# Fitting a helical minibinder to a dephospho-CoA kinase

This site posed a problem of mixed chemistry: prolines, leucines and isoleucines lay among charged side chains and exposed backbone, so a binder had to cover hydrophobic surface without stranding polar groups. The target was dephospho-CoA kinase from a Candidatus Lokiarchaeota archaeon, and the binder a two-helix miniprotein of 64 residues. Every structure here, and every gain, loss or draw, was computed rather than measured.

Target sequence: MIMKTIWGIVGMPGSGKSQAISYAKDFAPVVVMGDVIREETISRGLDITPENLGKISQELRKIEGKAAIASRCVKKIISLPENIIIVDGIRSMFEVDEFRKQFRIIIIAIHTSDNIRHARLQSRNRADDSINLQTILERDNRELGFGLREVIENADYVINNNGTFQELESQCRKLFQQLAYSKITKE

Starting binder: MDFLLKPEKYTLDEFLKWLSKLYKQVKELEKKKGKIDKEFKDDFWDIFGIYLDYYIDREEKKNQ

In silico complex, binder last:
């Protein structure tokens, strides 16, 4: 029996995680954890807004526990024919552990130094002065993003994105090719 | 604005209502100026998730 493998691609905001996932799509389909909540919101006839998404997220967590979203992702992944699935949106070790119950999971962290990440977030605030992602602060408040930082600290692989996006693409494709080959030769 | 700098001063409900107003402004801007950058939207939702986890964790601690 062939066990599916999850590539959990993680990174702090501004790290280039979205680009890394775009390169990974050549290798495997992507399951987005946030889509679980968006789908539930739509099924209830509600608009996709932060208020509705937040309330539904809180409700599911209260009823189904800290791994609620991951458990729903597990069910989606089981139904897919592929043996490698990319998961976007992992933010806690509770979720990693939930995936690990049924799948092999490889955590790939995209790391960018704080100075570069903040500069990239700052450059994206060009739309209007009233929309300012720079004010979305990564303070020295360990409680903000603790779960995600814990996942990153426990990553199996780290890709440093402190240079060009061409360098990021090269590093990503090299690793993804290596991981895909390893899956074939071990299966 | 102050929510993002001093999240400890506010509740989950206050955060969600404020961010919904911000999100509405993003949608209106997209209508006026065309497509907003995908990386901006991805970062927006990633940051939302971080703050959401913080506030939900806080609410759960209060109810223990």
């Amino acid at each position: 029996m062939i066990m599916k493998t999850i590539w959990g691609i993680v990174g702090m905001p501004g790290s280039g995680k979205s680009q890394a996932i775009s390169y990974a799509k050549d290798f495997a389909p992507v399951v987005v954890m946030g889509d679980v909540i968006r789908e539930e919101t739509i099924s209830r006839g509600l608009d996709i807004t932060p208020e509705n998404l937040g309330k539904i997220s809180q409700e599911l967590r209260k009823i189904e526990g800290k791994a609620a979203i991951a458990s729903r992702c597990v069910k989606k992944i089981i139904s897919l024919p592929e043996n490698i699935i990319i998961v976007d949106g992992i933010r806690s070790m509770f979720e990693v552990d939930e995936f690990r119950k049924q799948f092999r999971i490889i955590i790939i962290a995209i790391h960018t130094s704080d100075n570069i990440r903040h500069a990239r977030l700052q450059s994206r605030n060009r739309a209007d002065d009233s929309i300012n992602l720079q004010t979305i602060l990564e303070r020295d408040n360990r409680e903000l993003g603790f779960g995600l930082r814990e996942v990153i600290e426990n990553a199996d692989y780290v890709i440093n994105n402190n240079g060009t996006f061409q360098e990021l693409e090269s590093q990503c494709r090299k690793l993804f090719q290596q991981l895909a080959y390893s899956k074939i030769t071990k299966e | 604005m102050d929510f993002l700098l001093k999240p400890e001063k506010y509740t989950l409900d206050e955060f969600l209502k404020w961010l919904s107003k911000l999100y509405k402004q993003v949608k209106e801007l997209e209508k006026k100026k065309g497509k907003i950058d995908k990386e901006f939207k991805d970062d927006f939702w990633d940051i939302f998730g971080i703050y959401l986890d913080y506030y939900i964790d806080r609410e759960e601690k209060k109810n223990q």

Each trial made replacements in the parent sequence, the best design up to that point.

## Trial 1: F44Y and F48K

The F44Y/F48K variant's affinity was estimated to be lower than that of the parent sequence. In helix 2, F48 had rested against target P50 and L53, whereas lysine found no lasting partner. Y44 gave up a marginal contact with target L133. Trading an aromatic ring for a charge beside hydrophobic residues was the likelier cost, though the replacements were not separated.

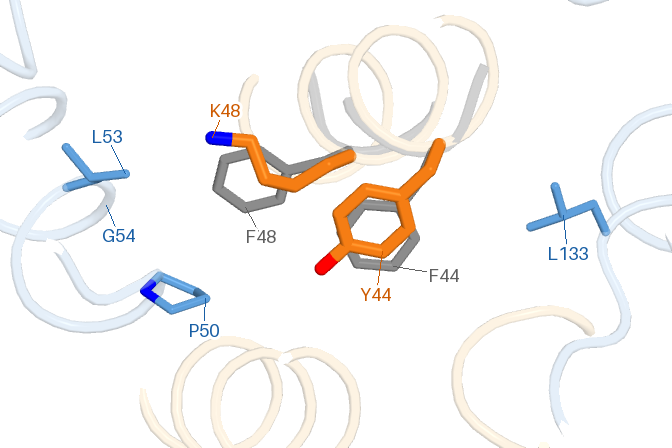
F48K and F44Y near target P50, L53 and L133, with old side chains gray, new ones orange and target residues blue. These views use one predicted model apiece and draw its polar contacts as dashes; only those that persist from model to model count as bonds in the text.

## Trial 2: D43N, G49A and I56L

With D43N, G49A and I56L, predicted affinity rose above the parent's. All three lay in helix 2. N43 still met target L121 but lost the aspartate's salt bridge to R124 and hydrogen bond to the G14 backbone. A49 packed against target R91, where glycine had made a backbone hydrogen bond, and L56 kept the contacts with target S57, Q58 and R61. These contacts did not explain the gain, although alanine and leucine generally suit helices. The variant became the parent sequence.

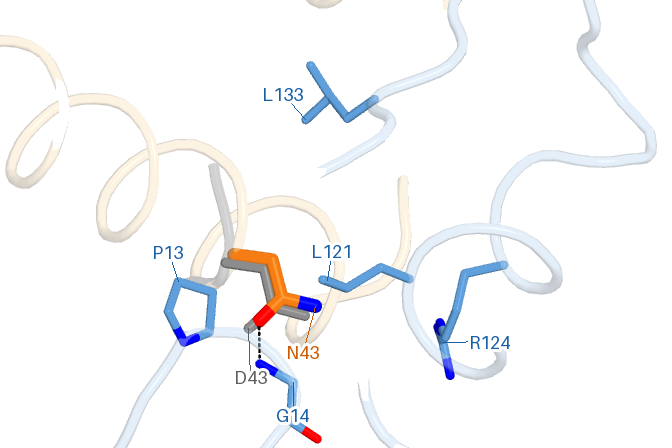
D43N with target G14, L121 and R124.

## Trial 3: L16I, K17N and I47R

Comparing L16I/K17N/I47R with the parent for predicted binding gave the advantage to the parent. In helix 1, I16 retained target E51 but lost G54, and N17 no longer grazed E51. In helix 2, R47 met target P13 and L137 instead of P13 and T135. The pose shifted, perhaps to accommodate a long, charged side chain in largely nonpolar surroundings.

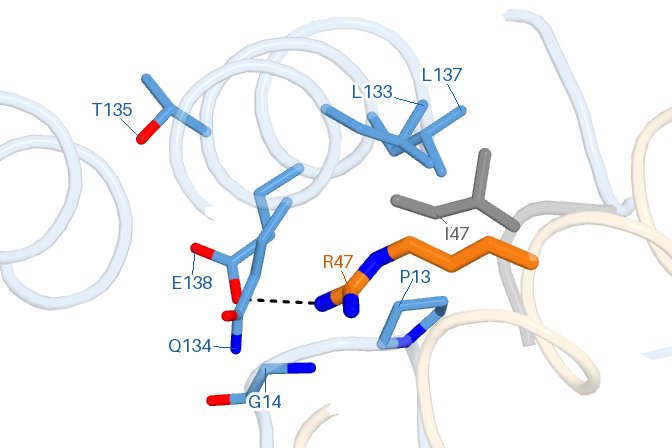
I47R with target P13, T135 and L137.

## Trial 4: L29H, F48I and Y51E

In the model, L29H, F48I and Y51E appeared to leave the binder far worse at binding. H29, in helix 1, kept target I131 and exchanged packing on D128 for a hydrogen bond to S130. E51 of the binder stayed against target L144 and added a salt bridge to R139. But I48 lost target P50 and L53, as lysine had, suggesting that this position needed the ring's reach as well as its hydrophobicity.

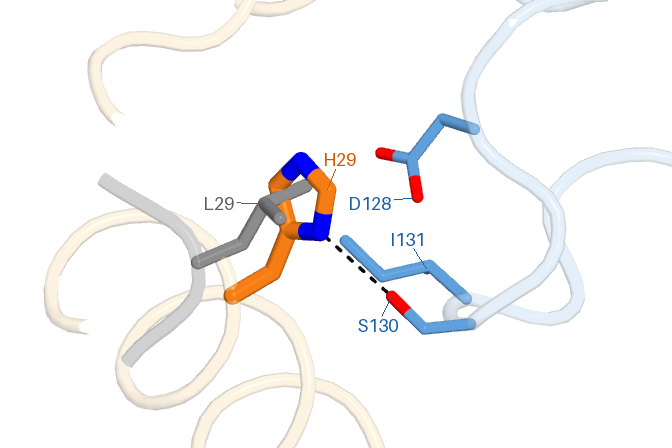
L29H with target D128, S130 and I131.

## Trial 5: S20I and K38T

Introduced into the parent, S20I and K38T severely impaired predicted binding. S20, in helix 1, had hydrogen-bonded to the backbone of target E51; isoleucine could only pack there, possibly leaving a polar group unsatisfied. Neither lysine nor threonine at binder position 38 held a stable contact in this comparison, making position 20 the stronger suspect.

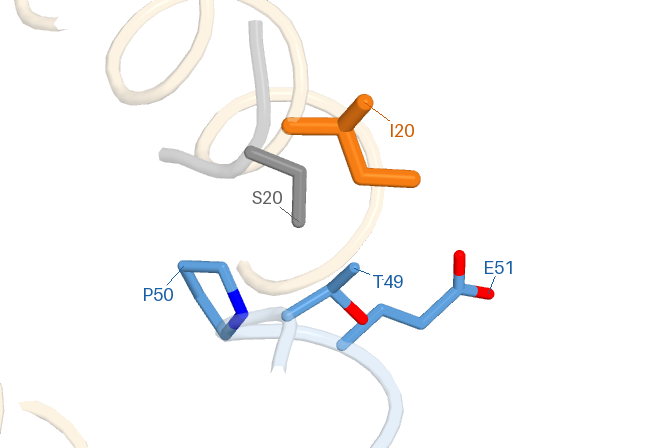
S20I with target T49, P50 and E51.

## Trial 6: F40I, Y51L and L56I

The estimated affinity of F40I/Y51L/L56I fell below the parent's. In helix 2, F40 had covered target N125 and L133, while I40 met only R124. L51 retained target L144, and I56 had the same partners as leucine. Losing aromatic bulk may have mattered, particularly as binder Q25 and V26 also left target I131.

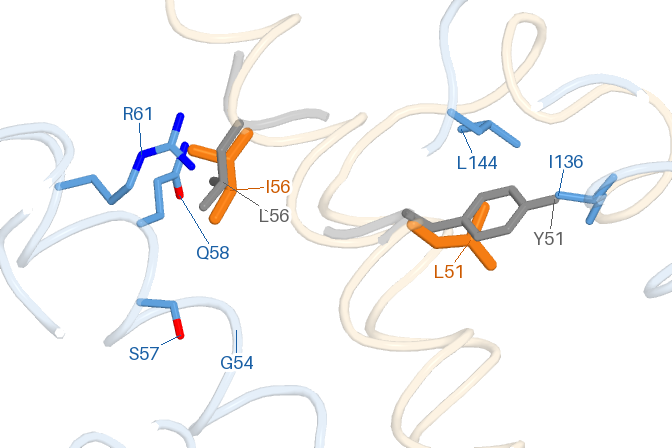
L56I and Y51L with target S57, Q58, R61 and L144.

## Trial 7: L5K and L19F

L5K and L19F together lifted predicted affinity above that of the parent sequence. In the N-terminal loop, K5 gave up leucine's packing on target I136 and merely brushed E138. F19, in helix 1, stayed on target P50, offering the kind of aromatic face that suits a proline ring. Binder W18 and L22 now reached target I136, so the benefit may have involved a wider repacking. Both replacements were carried forward.

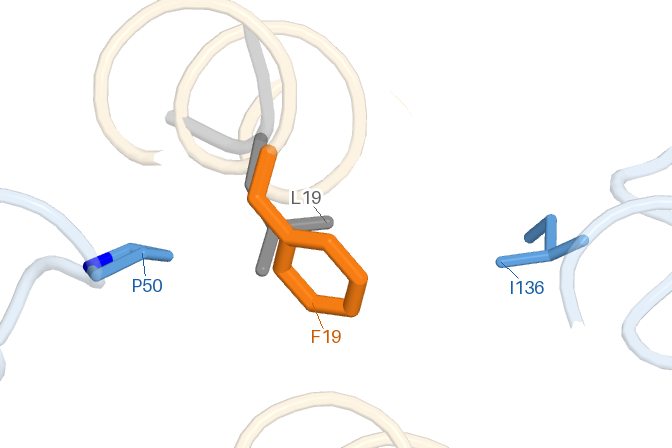
L19F with target P50 and I136.

## Trial 8: S20N and L29I

For predicted binding, S20N/L29I against the parent was a tie. Unlike isoleucine, N20 preserved the hydrogen bond to the target E51 backbone, and it packed on that residue too. I29 reached target I131, which L29 did not steadily contact in this parent. The extra packing brought no evident benefit, and the parent was retained.

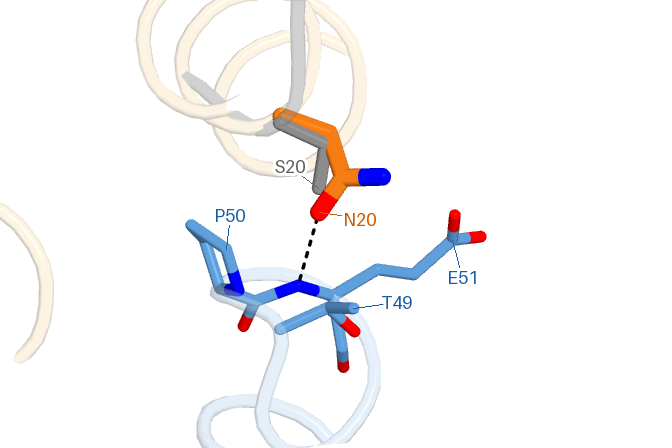
S20N beside target T49, P50 and E51.

## Trial 9: D46E, I47L and E60R

D46E, I47L and E60R appeared, in the model, to leave a weaker binder. Along helix 2, E46 kept the salt bridge to target K17 but no longer packed on P13. L47 exchanged target L121 for I136 while retaining P13, L133 and L137. R60 lost the salt bridge to target R61 and lay against K66, a charge reversal that plausibly met repulsion among these basic residues.

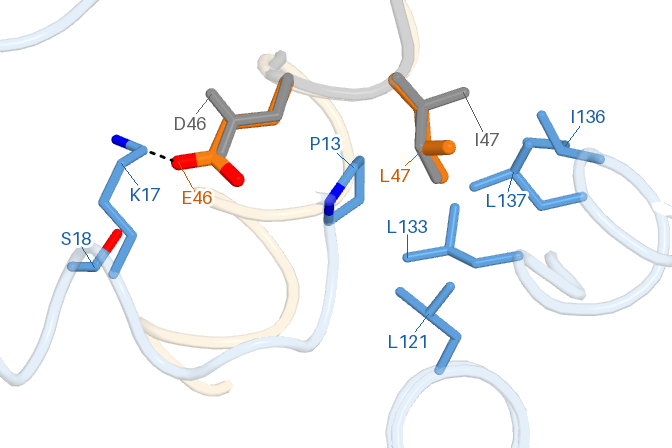
I47L and D46E with target P13, K17, L121, L133 and I136.

## Trial 10: W18L, Y23L and V26L

Placing W18L, Y23L and V26L in helix 1 did not appreciably alter computed binding. L18 lost tryptophan's contact with target I136, L23 kept target P50 but not T49, and L26 remained on target I131. This face apparently tolerated some reshaping with nonpolar side chains. The parent stood.

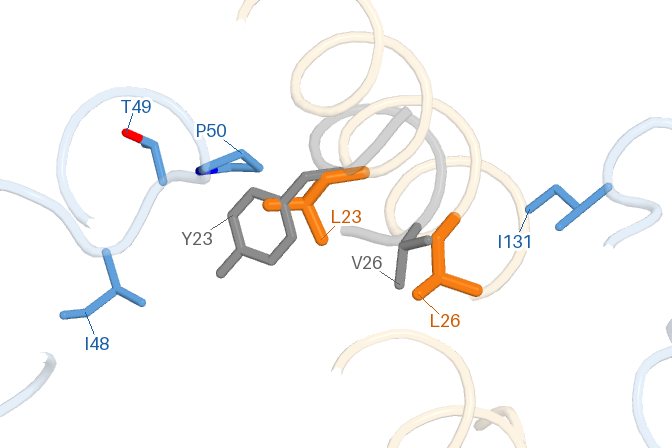
Y23L and V26L with target T49, P50 and I131.

## Trial 11: L16D and L52R

The L16D/L52R variant was estimated to have less affinity than the parent. L16 had lain across target E51, G54 and K55; aspartate held none of them, and the nearby salt bridge from binder D13 to target K55 disappeared. R52, in helix 2, kept its packing on target G54 and added a hydrogen bond to its backbone, which apparently could not offset putting charges in place of two leucines.

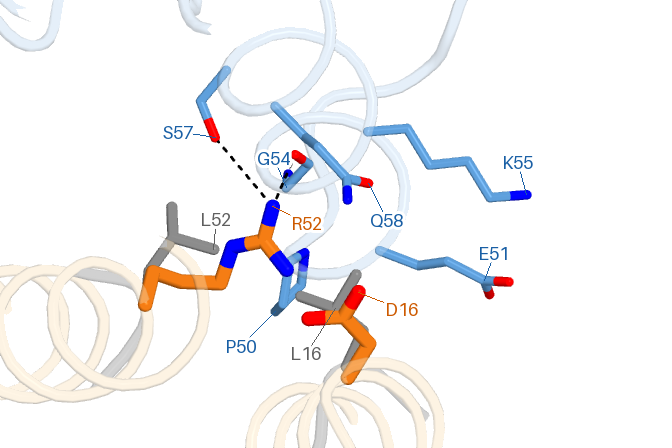
L52R and L16D with target E51, G54 and K55.

## Trial 12: S20N and Y55F

With S20N and Y55F, affinity probably stayed level with the parent's, and neither was kept. N20 again supplied the hydrogen bond to the target E51 backbone. Position 55 in binder helix 2 had no persistent target contact with either ring, so its hydroxyl seemed dispensable.

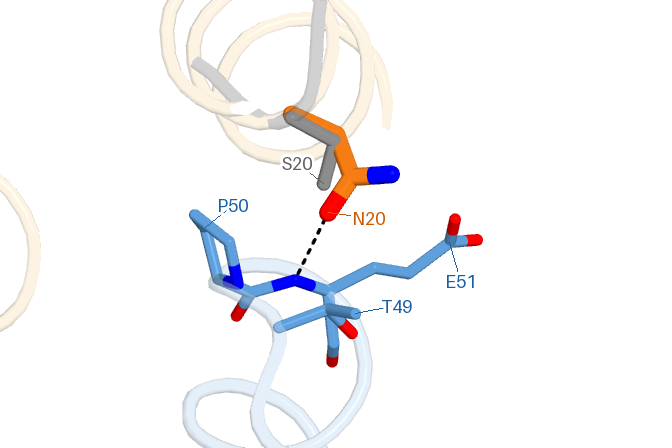
S20N near target P50 and E51.

## Trial 13: K6N and A49G

Set against the parent, K6N/A49G came out even in predicted binding. Binder loop position 6 stayed clear of the target either way, and restoring G49 reduced the packing on target R91 to a glancing contact. This suggested that alanine was not essential here, although it remained in the parent.

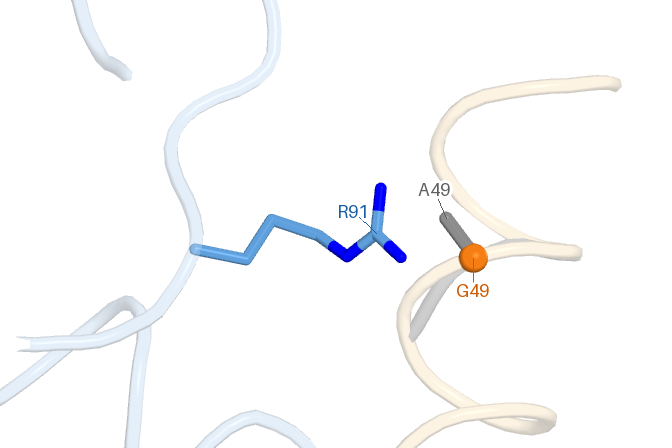
A49G beside target R91.

## Trial 14: L12D and D46A

In the model, L12D and D46A left the binder much less able to bind. The variant could not be placed reliably, so its contacts were unknown. L12, in helix 1, had only skimmed target Q58, whereas D46 had packed on target P13 and formed a salt bridge with K17. Removing that carboxylate was a plausible cause, but aspartate at position 12 might also have destabilized the binder's fold.

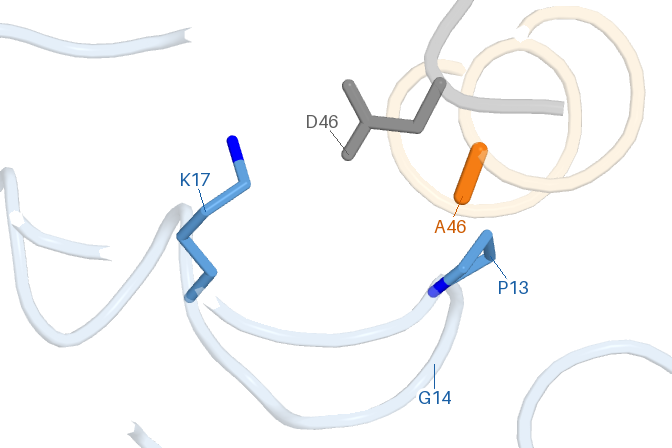
D46A near target P13, G14 and K17, with the variant laid onto the parent's pose.

## Trial 15: S20N and K33Q

Swapped into the parent, S20N and K33Q made no clear difference to predicted binding and were not adopted. N20 once more matched serine's hydrogen bond to the target E51 backbone. In helix 1, Q33 came just within reach of target D128, where this parent's lysine had no regular contact.

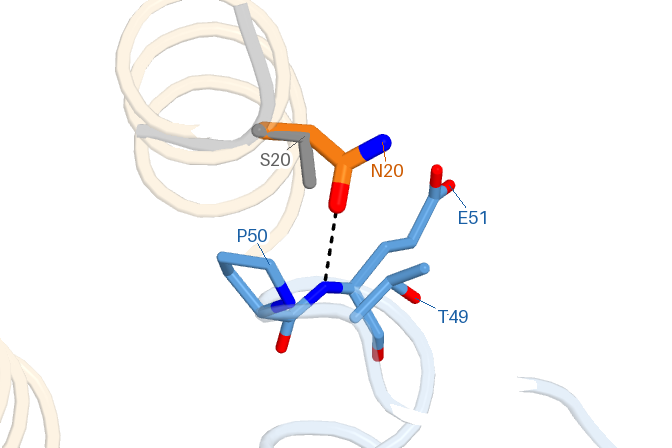
S20N alongside target T49, P50 and E51.

## Trial 16: Q25S, Y54D and E59M

Affinity for Q25S/Y54D/E59M was estimated to be below the parent's. S25, in helix 1, still met target I131, and M59, in helix 2, lost only a faint contact with target Q58. Y54 had spanned target E143 and L144, but aspartate retained only L144. Losing the ring and placing a negative charge near a glutamate offered the most likely explanation.

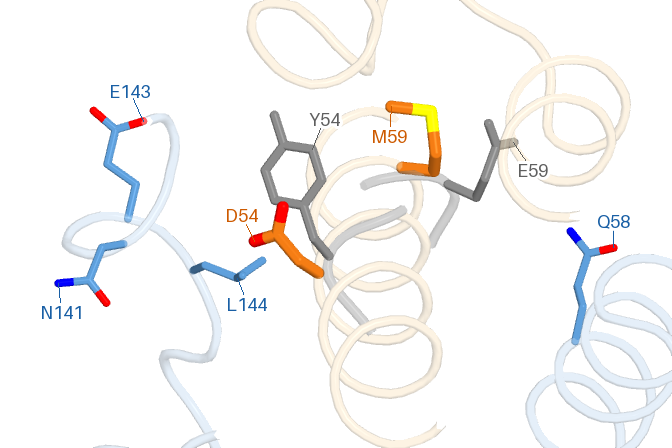
Y54D and E59M with target Q58, E143 and L144.

## Trial 17: L29I and K33Q

The L29I/K33Q variant's affinity probably remained about that of the parent. Both positions had lacked stable contacts; now I29 packed on target D128 and I131, and Q33 hydrogen-bonded to D128. Binder W18 and L22 meanwhile left target I136, perhaps cancelling any gain. The parent was kept.

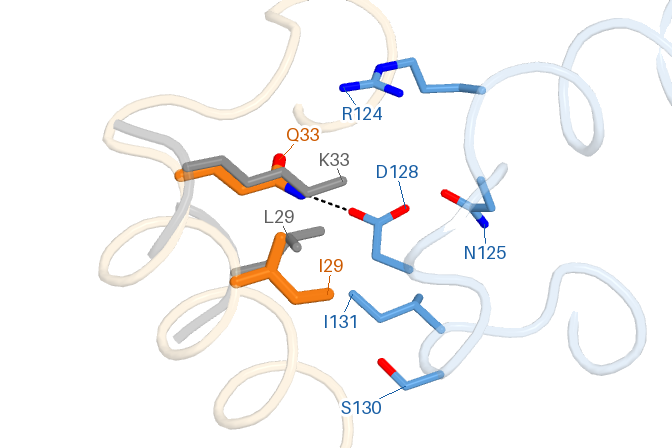
L29I and K33Q with target D128 and I131.

## What the target asked of a binder

The best design came from trial 7 and carried L5K, L19F, D43N, G49A and I56L. It was predicted to bind better than the starting design, through a confidently modelled interface.

Final binder: MDFLKKPEKYTLDEFLKWFSKLYKQVKELEKKKGKIDKEFKDNFWDIFAIYLDYYLDREEKKNQ

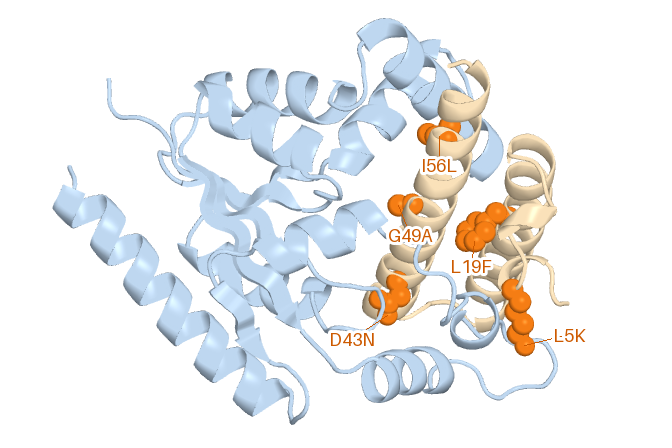
The final complex, target pale blue and binder pale orange, with side chains that differ from the start as orange spheres.

Because replacements came in groups, preferences at single positions remained inferences. The predictions favored large hydrophobic side chains in helix 2: F48 beside W45 on target P50 and L53, F40 and I47 on target L133, and Y51 and Y54 on target L144. Helix 1 added L16 against target E51, G54 and K55, and F19 on P50.

Around this packing, they favored serine or asparagine at binder position 20 for the target E51 backbone, D46 for target K17, and acidic residues at binder positions 53, 57 and 60 facing target R61 and R91. Binder positions 6, 18, 23, 26, 29, 33 and 55 tolerated the modest changes seen in the neutral trials.

The changes to avoid, by these predictions, were charges in place of hydrophobic contact residues, smaller side chains in place of the helix 2 rings, a nonpolar residue at position 20, and removal or reversal of the acids facing the target's basic residues.